# Designing a Minibinder Against RimP, the Ribosome Maturation Factor

Target, ribosome maturation factor RimP from Actinomycetes (possibly a single domain): MKKESIVAAIEPAINELNLFLEDVVITLAGKHSMLRILIDGETGLSMDQVTEASFKISEIIDQLPEIGQTPFTLEVSTPGAEYPLTLPRHWFKNLNRLVSVTLLNGEKFVSRITSIENDQITFSDAKANITSAKVSDIKSAYVEIEFK

Starting binder, 74 residues: MEREREELEEIIRRVAERLEFEDVELTYDEDGEWAELNLKARRKNRDRWPTATIRIRLLEGGDYDFTFIRTGEL

Modelled complex:
């Protein structure tokens, strides 16, 4: 079972549902395989979208030639808050959210995403200080959990 | 807590209708972080989808984590 084959089989159907394939992870435990598929939407996911995608992915996986002889568990999920922001659509999805950012130069800060333009992200912190960074200068970024 | 449960139940009812599951068992954890839906598949292929688990956790801002799990052996 190869990741590339699974991606090629399921990604077009996921894209037709206006969703994105975020990751495919294959884990082996003895003779049992765990197949994890992460999907997400540009502005979030409706329950209808994620349900339809899960159903479609399951059907496609069952038709793959390499699946029919190996026990497996299929997991289709949405990324949690701990999933890294790496692509422009990840940033757009989280507009106005508080994020923890680490720059390539080692600088770290927690600030709110206020705008995204031409791969440049603008942030505002609690003191209303404005900063900006290009996506290419960001080493990692994660959405912070905000309590009510 | 009861309003959040009502929202989860509405989501779960919608999922159950779309997937045509018959038996739905809803479980909440003690911390209220997630609800687990245990579903018996109504699919006519006899063993392909005998049982699926859907876990839903409400996040701040009205978002949620969703996980669909099933096992398969043909």
């Amino acid at each position: 079972m190869k990741k590339e084959s699974i991606v090629a089989a399921i990604e077009p159907a996921i894209n037709e549902l206006n969703l994105f394939l975020e990751d495919v992870v294959i884990t082996l435990a003895g003779k049992h395989s765990m197949l994890r598929i992460l999907i997400d939407g540009e502005t979030g996911l409706s329950m209808d979208q994620v349900t339809e995608a899960s159903f479609k992915i399951s059907e496609i996986i069952d038709q793959l030639p390499e699946i029919g002889q190996t026990p497996f568990t299929l997991e289709v999920s949405t990324p949690g808050a701990e999933y890294p922001l790496t692509l422009p659509r990840h940033w757009f999805k989280n507009l106005n959210r508080l994020v923890s950012v680490t720059l390539l130069n080692g600088e770290k800060f927690v600030s709110r995403i206020t705008s995204i333009e031409n791969d440049q992200i603008t942030f505002s912190d609690a003191k209303a200080n404005i900063t900006s960074a290009k996506v290419s200068d960001i080493k990692s970024a994660y959405v912070e959990i905000e309590f009510k | 807590m009861e309003r959040e449960r009502e929202e989860l139940e509405e989501i779960i009812r919608r999922v159950a209708e779309r997937l045509e599951f018959e038996d739905v068992e809803l479980t909440y954890d003690e911390d209220g972080e997630w609800a687990e839906l245990n579903l018996k598949a109504r699919r006519k292929n006899r063993d392909r989808w005998p049982t699926a688990t859907i876990r839903i956790r409400l996040l701040e801002g009205g978002d949620y984590d969703f996980t669909f799990i099933r096992t398969g052996e043909l």

RimP helps bacteria assemble the small ribosomal subunit. The site centers on the target's helix from M47 to D62 and the strand from T73 to S77. It mixes nonpolar residues (M47, V50, F55) with acidic ones (D48, E52, E59, D62). The binder meets it with helix 1, strand 4 and nearby loops.

Every structure here is modelled, and every effect on binding is a computational judgement, based on how a structure prediction model scored the interface; nothing is measured. "The reference" means the best design so far, beginning with the starting binder.

## E60N, F66H and R70I

The binder's E60 lightly grazes the target's I145, E146 and F147. F66 packs against M47 and V50 and pairs through its backbone with T78. R70 forms a salt bridge with D62, hydrogen bonds with S58 and packs on F72. Evaluate the effect of mutating E to N at position 60, F to H at position 66 and R to I at position 70 on the affinity of the binder for the target.

Affinity is predicted to decrease. The model finds no trustworthy placement, so new contacts can't be read. A more polar ring at 66 may suit the nonpolar M47 and V50 poorly, but the mutations aren't separated.

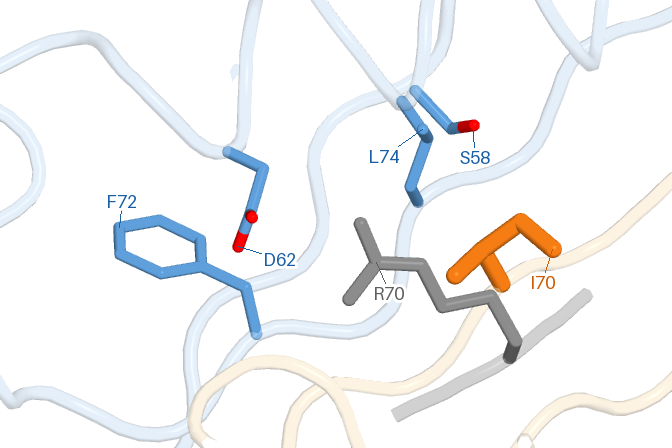
Close-up of R70I near the target's S58, D62, F72 and L74, with the old side chain gray, the new one orange and the target's residues blue. Each close-up shows one of several predicted models, with close polar atoms joined by dashes; some don't hold up in repeat predictions, and the text doesn't count them.

## F68K, R70N and G72D

In the reference, F68 packs on the target's S54 and V76 and pairs with V76 through its backbone. R70 holds the contacts just described, and G72 bonds backbone to backbone with the target's F72. Is changing F to K at position 68, R to N at position 70 and G to D at position 72 neutral as far as binding goes?

No, it's predicted to be detrimental. Again no reliable pose emerges. One plausible factor is lysine's charge where an aromatic ring had packed.

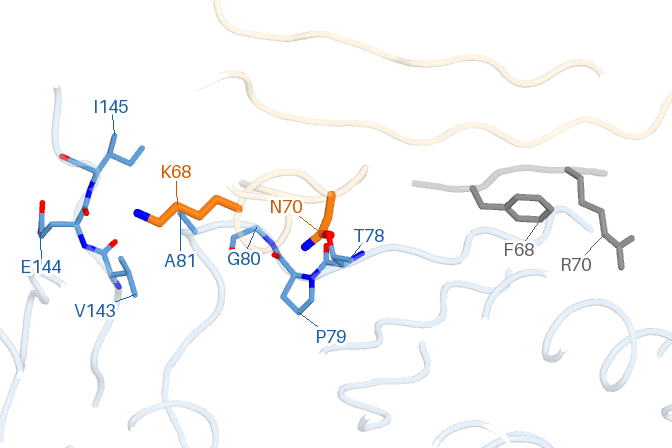
Close-up of R70N and F68K, laid onto the earlier design's pose, near target residues including T78, P79, V143 and I145.

## L19F, E33S and Y64F

The binder's L19 packs on the target's F55, and E33 has no steady contact. Y64 packs on M47, and its side chain hydrogen bonds to the backbone of L45, S46 and M47. True or false: relative to the reference, mutating L to F at position 19, E to S at position 33 and Y to F at position 64 would favor binding to the target.

True, by prediction. The pose shifts: F19 now packs on T51 and E52, and F64 on L45, S46, M47 and V50, while S33 still touches nothing steadily. The broader nonpolar packing at 64 may outweigh the lost hydrogen bonds, though the three changes come together. All three join the reference.

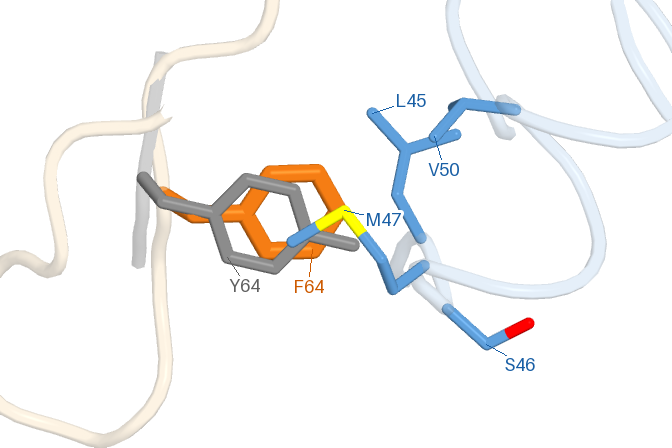
Close-up of Y64F near the target's L45, S46, M47 and V50.

## F19K, I56R and G72S

F19 packs on the target's T51 and E52, I56 packs on M47, and G72 keeps its backbone bond with the target's F72. Imagine a version of this binder that differs from the reference only by F to K at position 19, I to R at position 56 and G to S at position 72. How would its affinity for the target compare?

Far lower than the reference, the model predicts, with no dependable pose to inspect. Arginine's charge probably sits badly against nonpolar M47, although the other two mutations may share the blame.

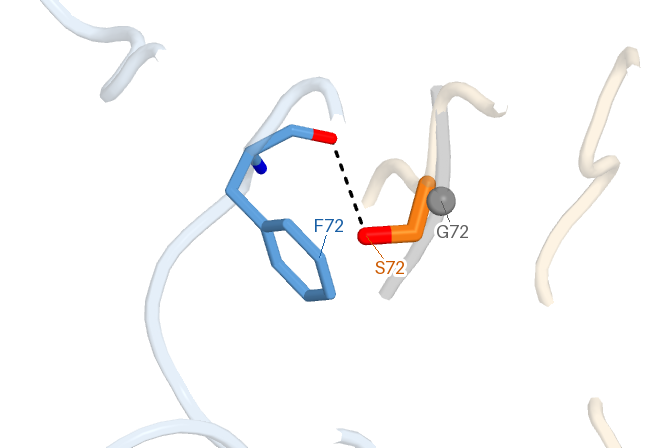
Close-up of G72S near the target's F72.

## E60M, D63E and F68D

The binder's E60 grazes the target's E146 and K148, and D63 forms a salt bridge with R97. F68 packs on S54, F55, S58 and V76, with backbone pairing to V76. Does changing E to M at position 60, D to E at position 63 and F to D at position 68 compromise recognition of the target?

Yes, recognition is predicted to be badly compromised, and the model can't place the variant with confidence. A negative charge replacing the ring at 68 is a likely contributor, not a proven one.

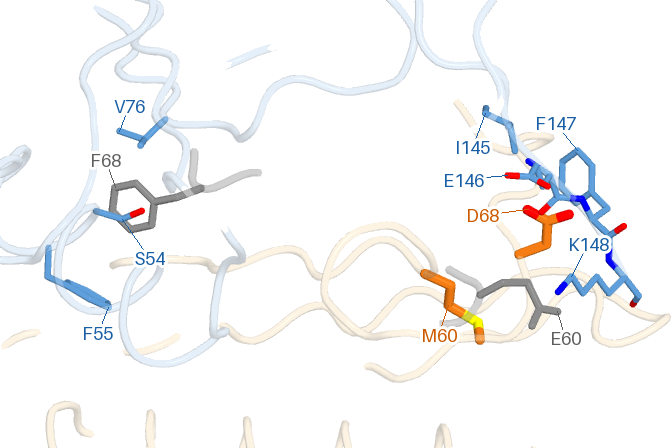
Close-up of F68D and E60M, laid onto the earlier design's pose, near target residues including S54, F55, V76 and E146.

## R14I, F19A and F64I

R14 forms a salt bridge with the target's D48. F19 packs on T51 and E52, and F64 covers L45, S46, M47 and V50. Evaluate the effect of R to I at position 14, F to A at position 19 and F to I at position 64 on the affinity of the binder for the target.

Affinity is expected to decrease. The variant's pose is too uncertain to show what replaces the old contacts. Smaller side chains at 19 and 64 may fill the interface less well, but the loss can't be assigned to one position.

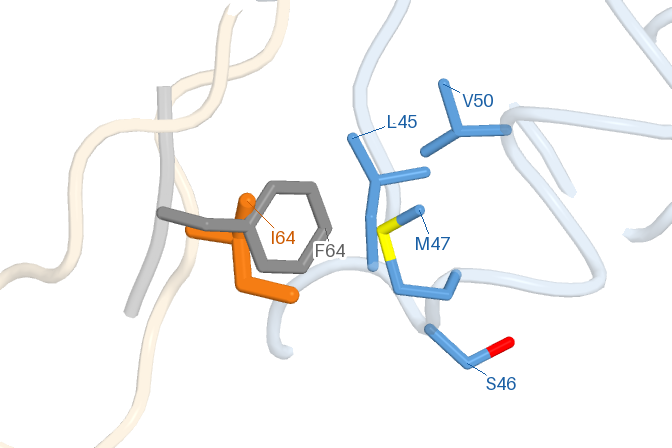
Close-up of F64I near the target's L45, S46, M47 and V50.

## D63W, F68L and R70A

D63 pairs with the target's R97, and F68 packs on S54, F55, S58 and V76. R70 reaches S58, D62, F72 and L74. Is mutating D to W at position 63, F to L at position 68 and R to A at position 70 a neutral change for binding?

No, it's predicted to be detrimental. This time there is a pose, though a shifted one. W63 packs on R97 without a salt bridge, L68 keeps S54 and F55 but not S58 or V76, and A70 keeps only its backbone pairing with L74. The lost charge pair at 63 and thinner packing at 68 are plausible causes.

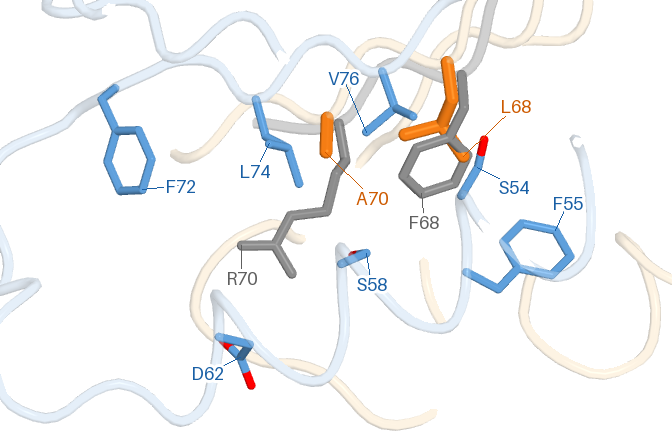
Close-up of F68L and R70A near target residues including S54, F55, D62 and V76.

## F19H, E60N and F66P

F19 packs on the target's T51 and E52, and E60 grazes E146 and K148. F66 packs on M47, V50, T51 and S54 while its backbone pairs with T78. True or false: relative to the reference, F to H at position 19, E to N at position 60 and F to P at position 66 would favor binding to the target.

False; the combination is predicted to disfavor binding strongly, and no clear pose survives. Proline fits poorly into a paired strand, so position 66 is a reasonable suspect.

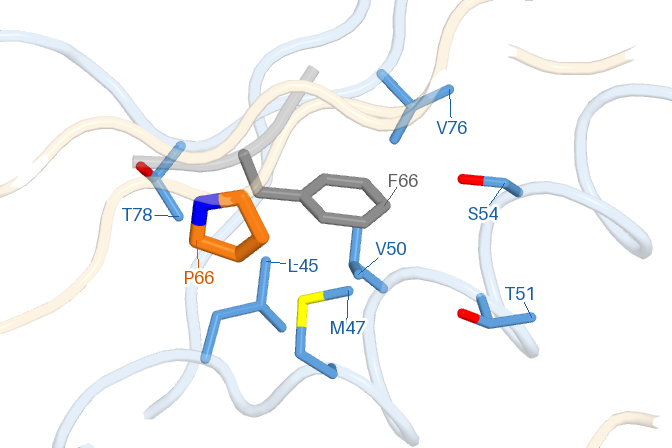
Close-up of F66P near target residues including M47, V50, T51 and T78.

## L74Y

L74, near the binder's end, packs on the target's D62. Imagine a version of this binder that differs from the reference only by L to Y at position 74. How would its affinity for the target compare?

Comparable, roughly unchanged, according to the model. Y74 packs on G68 instead, and the binder's W49 gains contact with F55 and S58. One modest contact seems to be traded for others. The reference stays as it is.

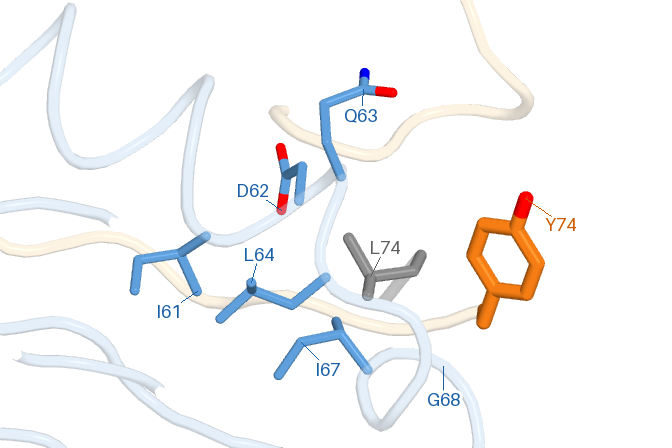
Close-up of L74Y near target residues including D62, I67 and G68.

## I56F, F66Y and F68N

I56 packs on the target's M47. F66 packs on M47, V50, T51 and S54, F68 packs on S54, F55, S58 and V76, and both pair with the target through their backbones. Does changing I to F at position 56, F to Y at position 66 and F to N at position 68 compromise recognition of the target?

Yes, severely, by prediction, and the pose can't be trusted. Swapping an aromatic ring for polar asparagine at 68 probably hurts, but the data don't isolate it.

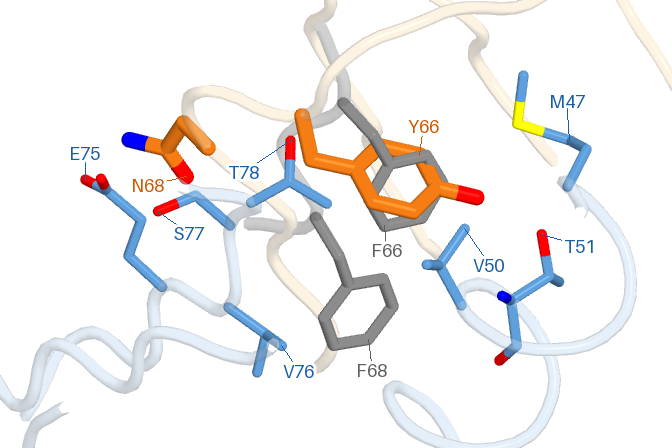
Close-up of F66Y and F68N, laid onto the earlier design's pose, near target residues including M47, V50, V76 and T78.

## V15F

The binder's V15, on helix 1, packs on the target's T51. Evaluate the effect of mutating V to F at position 15 on the affinity of the binder for the target.

Affinity is predicted to increase. F15 packs on both D48 and T51, and as the pose shifts, the binder's R43 gains salt bridges with E52 and E59. Some contacts from F19, F21 and T67 disappear. The larger side chain likely covers more of the target's helix. As the only mutation, it earns the gain itself and enters the reference.

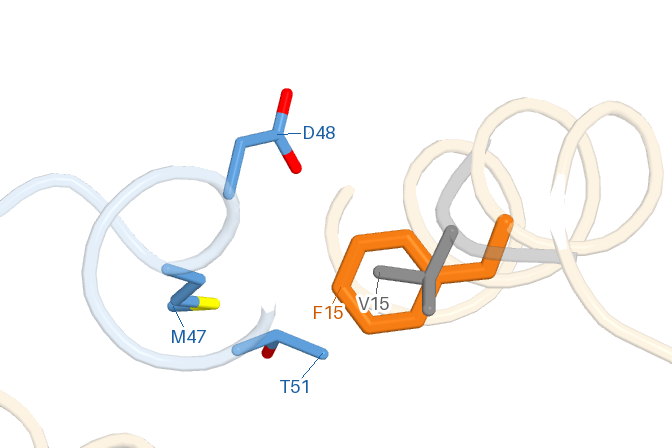
Close-up of V15F near the target's M47, D48 and T51.

## F64Y, G72N and L74F

F64 packs on the target's L45, S46, M47 and V50. G72 bonds with the backbone of the target's F72, and L74 packs on I67, G68 and F72. Is F to Y at position 64, G to N at position 72 and L to F at position 74 a neutral change as far as binding goes?

No, it's computed to be detrimental. Y64 only skims L45, S46 and M47. N72 keeps the backbone bond and packs on F72, while F74 moves to G68, Q69, T70 and P71. The weaker packing of the more polar ring at 64 may explain the drop.

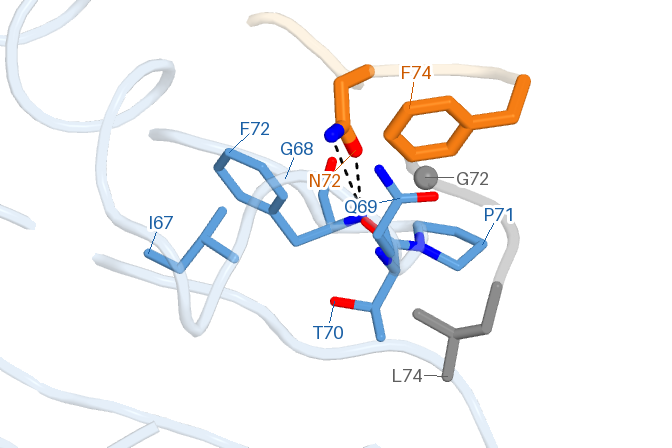
Close-up of L74F and G72N, with the old binder laid onto the new pose, near target residues including I67, G68, P71 and F72.

## I11V, N45H and I69V

I11 packs on the target's M47, N45 has no steady contact, and I69 packs on E75. True or false: relative to the reference, I to V at position 11, N to H at position 45 and I to V at position 69 would favor binding to the target.

True, the model predicts. V11 touches M47 only lightly, H45 makes no steady contact, and V69 still packs on E75, while the binder's L8 gains M47. These small shifts don't clearly explain the improvement. All three mutations are carried forward.

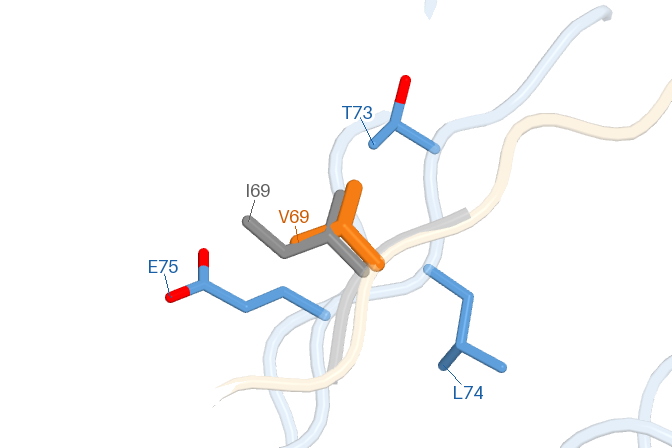
Close-up of I69V near the target's T73, L74 and E75.

## R43K, R46D and A52Q

R43 forms salt bridges with the target's E52 and E59 and packs on F55. R46 also pairs with E59, and A52 packs on F55. Imagine a version of this binder that differs from the reference only by R to K at position 43, R to D at position 46 and A to Q at position 52. How would its affinity for the target compare?

Much lower than the reference, by prediction. K43 keeps only E59, D46 has no steady contact, and Q52 still packs on F55. Reversing the charge at 46, beside an acidic patch, is a likely cause.

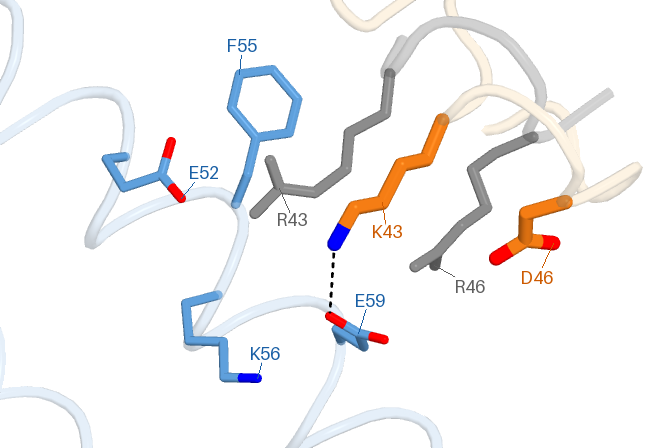
Close-up of R43K and R46D near the target's E52, F55, K56 and E59.

## E7D, F15L and R18G

E7 grazes the target's M47, F15 packs on D48 and T51, and R18 forms salt bridges with D48 and E52. Does E to D at position 7, F to L at position 15 and R to G at position 18 compromise recognition of the target?

Yes, recognition is predicted to suffer greatly. D7 and G18 have no steady contact, and L15 keeps only T51. Losing the positive side chain at 18 and the aromatic one at 15 may both matter.

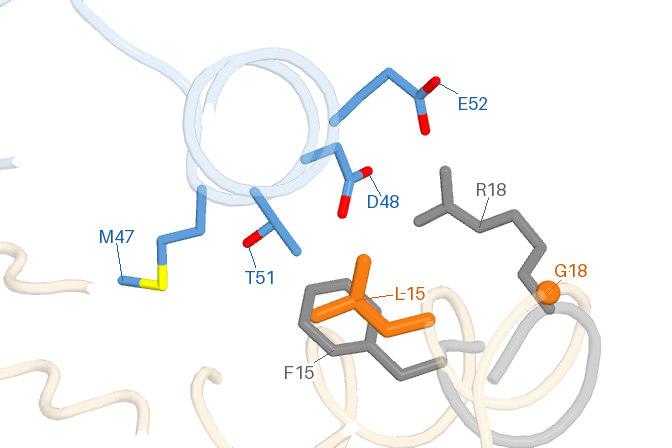
Close-up of F15L and R18G near the target's M47, D48, T51 and E52.

## W49Q

The binder's W49, in a loop, packs on the target's E59. Evaluate the effect of W to Q at position 49 on the affinity of the binder for the target.

No discernible effect on affinity is predicted. Q49 brushes F55 and E59. The tryptophan makes little contact in this pose, so there is probably little to lose. The reference is unchanged.

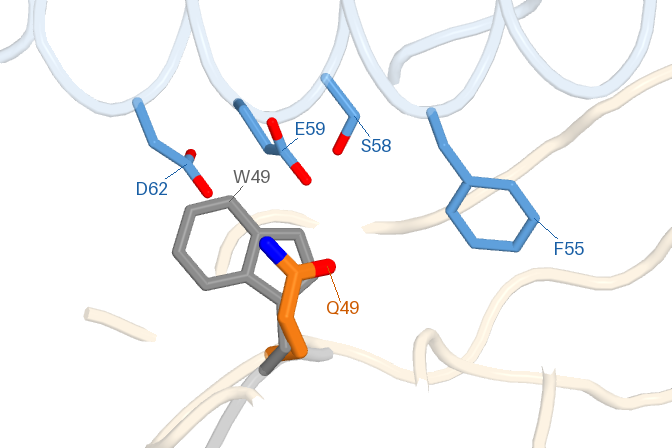
Close-up of W49Q near the target's F55, S58, E59 and D62.

## E9L, R70L and G72P

E9 has no steady contact. R70 hydrogen bonds with the target's S58, forms a salt bridge with D62 and packs on F72 and L74. G72 bonds with F72 through its backbone. Is E to L at position 9, R to L at position 70 and G to P at position 72 a neutral change for binding?

No, it's predicted to be beneficial. L9 still touches nothing steadily. L70 keeps L74 but gives up S58 and D62, while P72 packs on P71, F72 and T73. F15 also gains S54 and F55 as the pose shifts. Added nonpolar packing may repay the lost polar contacts, though no single mutation can claim the gain. All three enter the reference.

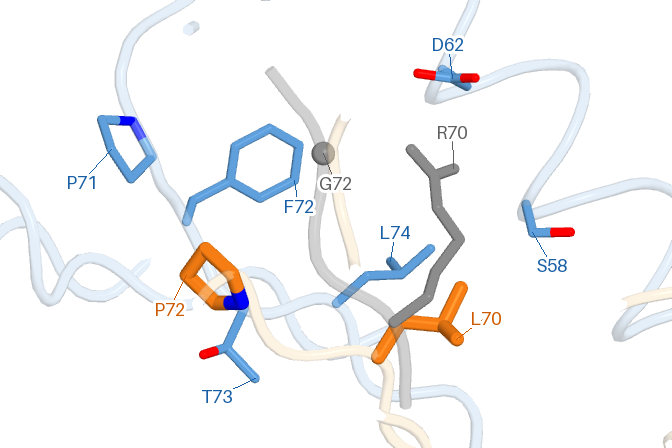
Close-up of R70L and G72P near target residues including S58, D62, P71 and F72.

## L8I, D65L and F66D

L8 packs on the target's M47, and D65 grazes T78 and P79. F66 packs on V50 and pairs with T78 through its backbone. True or false: relative to the reference, L to I at position 8, D to L at position 65 and F to D at position 66 would favor binding to the target.

False; binding is predicted to be strongly disfavored, with no usable pose. Aspartate's charge is a poor match for nonpolar V50, which makes 66 the likeliest source of trouble.

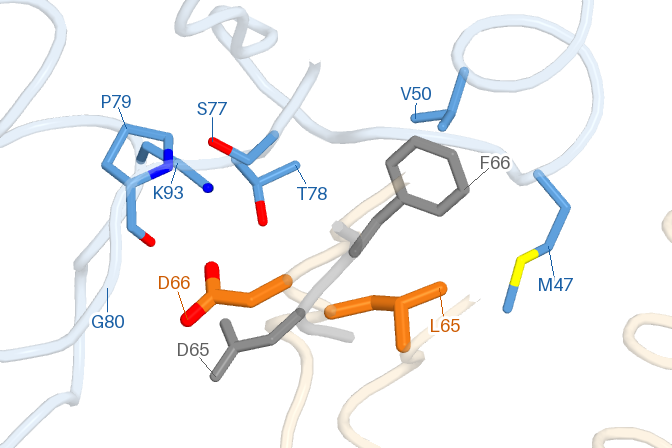
Close-up of F66D and D65L, laid onto the earlier design's pose, near target residues including M47, V50, T78 and P79.

## E7R, F19Y and F64L

E7 packs on the target's M47, F19 on F55 and S58, and F64 on L45, S46, M47 and V50. Imagine a version of this binder that differs from the reference only by E to R at position 7, F to Y at position 19 and F to L at position 64. How would its affinity for the target compare?

Far lower than the reference, the model predicts. R7 still packs on M47, Y19 loses S58, and L64 loses L45. The binder's D63 also gives up its salt bridge with R97. The smaller side chain at 64 may contribute, but the contacts don't settle which change matters most.

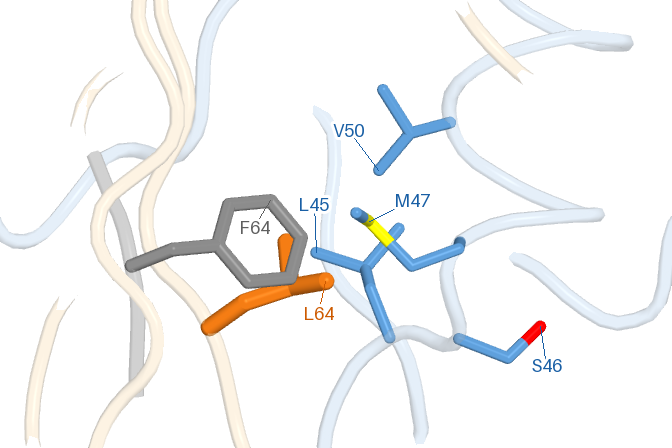
Close-up of F64L near the target's L45, S46, M47 and V50.

## The best design

The overall best is the design that gained E9L, R70L and G72P on top of the earlier accepted mutations. It is predicted to bind far better than the starting binder.

Final binder: MEREREELLEVIRRFAERFEFEDVELTYDEDGSWAELNLKARRKHRDRWPTATIRIRLLEGGDFDFTFVLTPEL

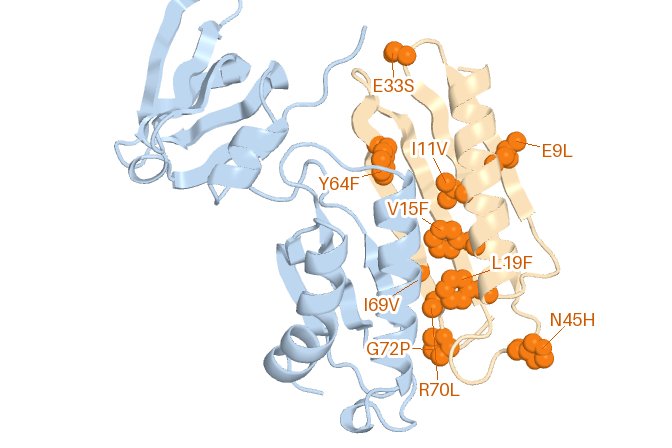
The whole final complex, with the target pale blue, the binder pale orange and the side chains that differ from the start shown as orange spheres.

## What this target wants from a binder

The predictions favor a nonpolar, largely aromatic face against the target's M47, V50, T51, S54 and F55. Phenylalanine at 15 has the clearest support, since V15F was tested alone. Phenylalanine at 64, 66 and 68 also looks valuable: every replacement tried from it ranks worse, though always alongside other mutations. Position 19 follows the same pattern more tentatively. At 66 and 68, backbone pairing with T78 and V76 matters too, so proline, charge and polar side chains are best avoided there. A charge at 56, facing M47, also looks risky.

Around this core, the acidic residues D48, E52, E59 and D62 appear to favor positive side chains at 14, 18, 43, 46 and 48, while D63 suits R97. These charge lessons rest on contacts and combined mutations, so they are less certain. Position 70 warns against counting salt bridges alone: asparagine, alanine and isoleucine there appear in weaker designs, yet leucine, together with proline at 72, appears in the best one. Positions 49 and 74 tolerated the single changes tried, at least in the poses where they were tested.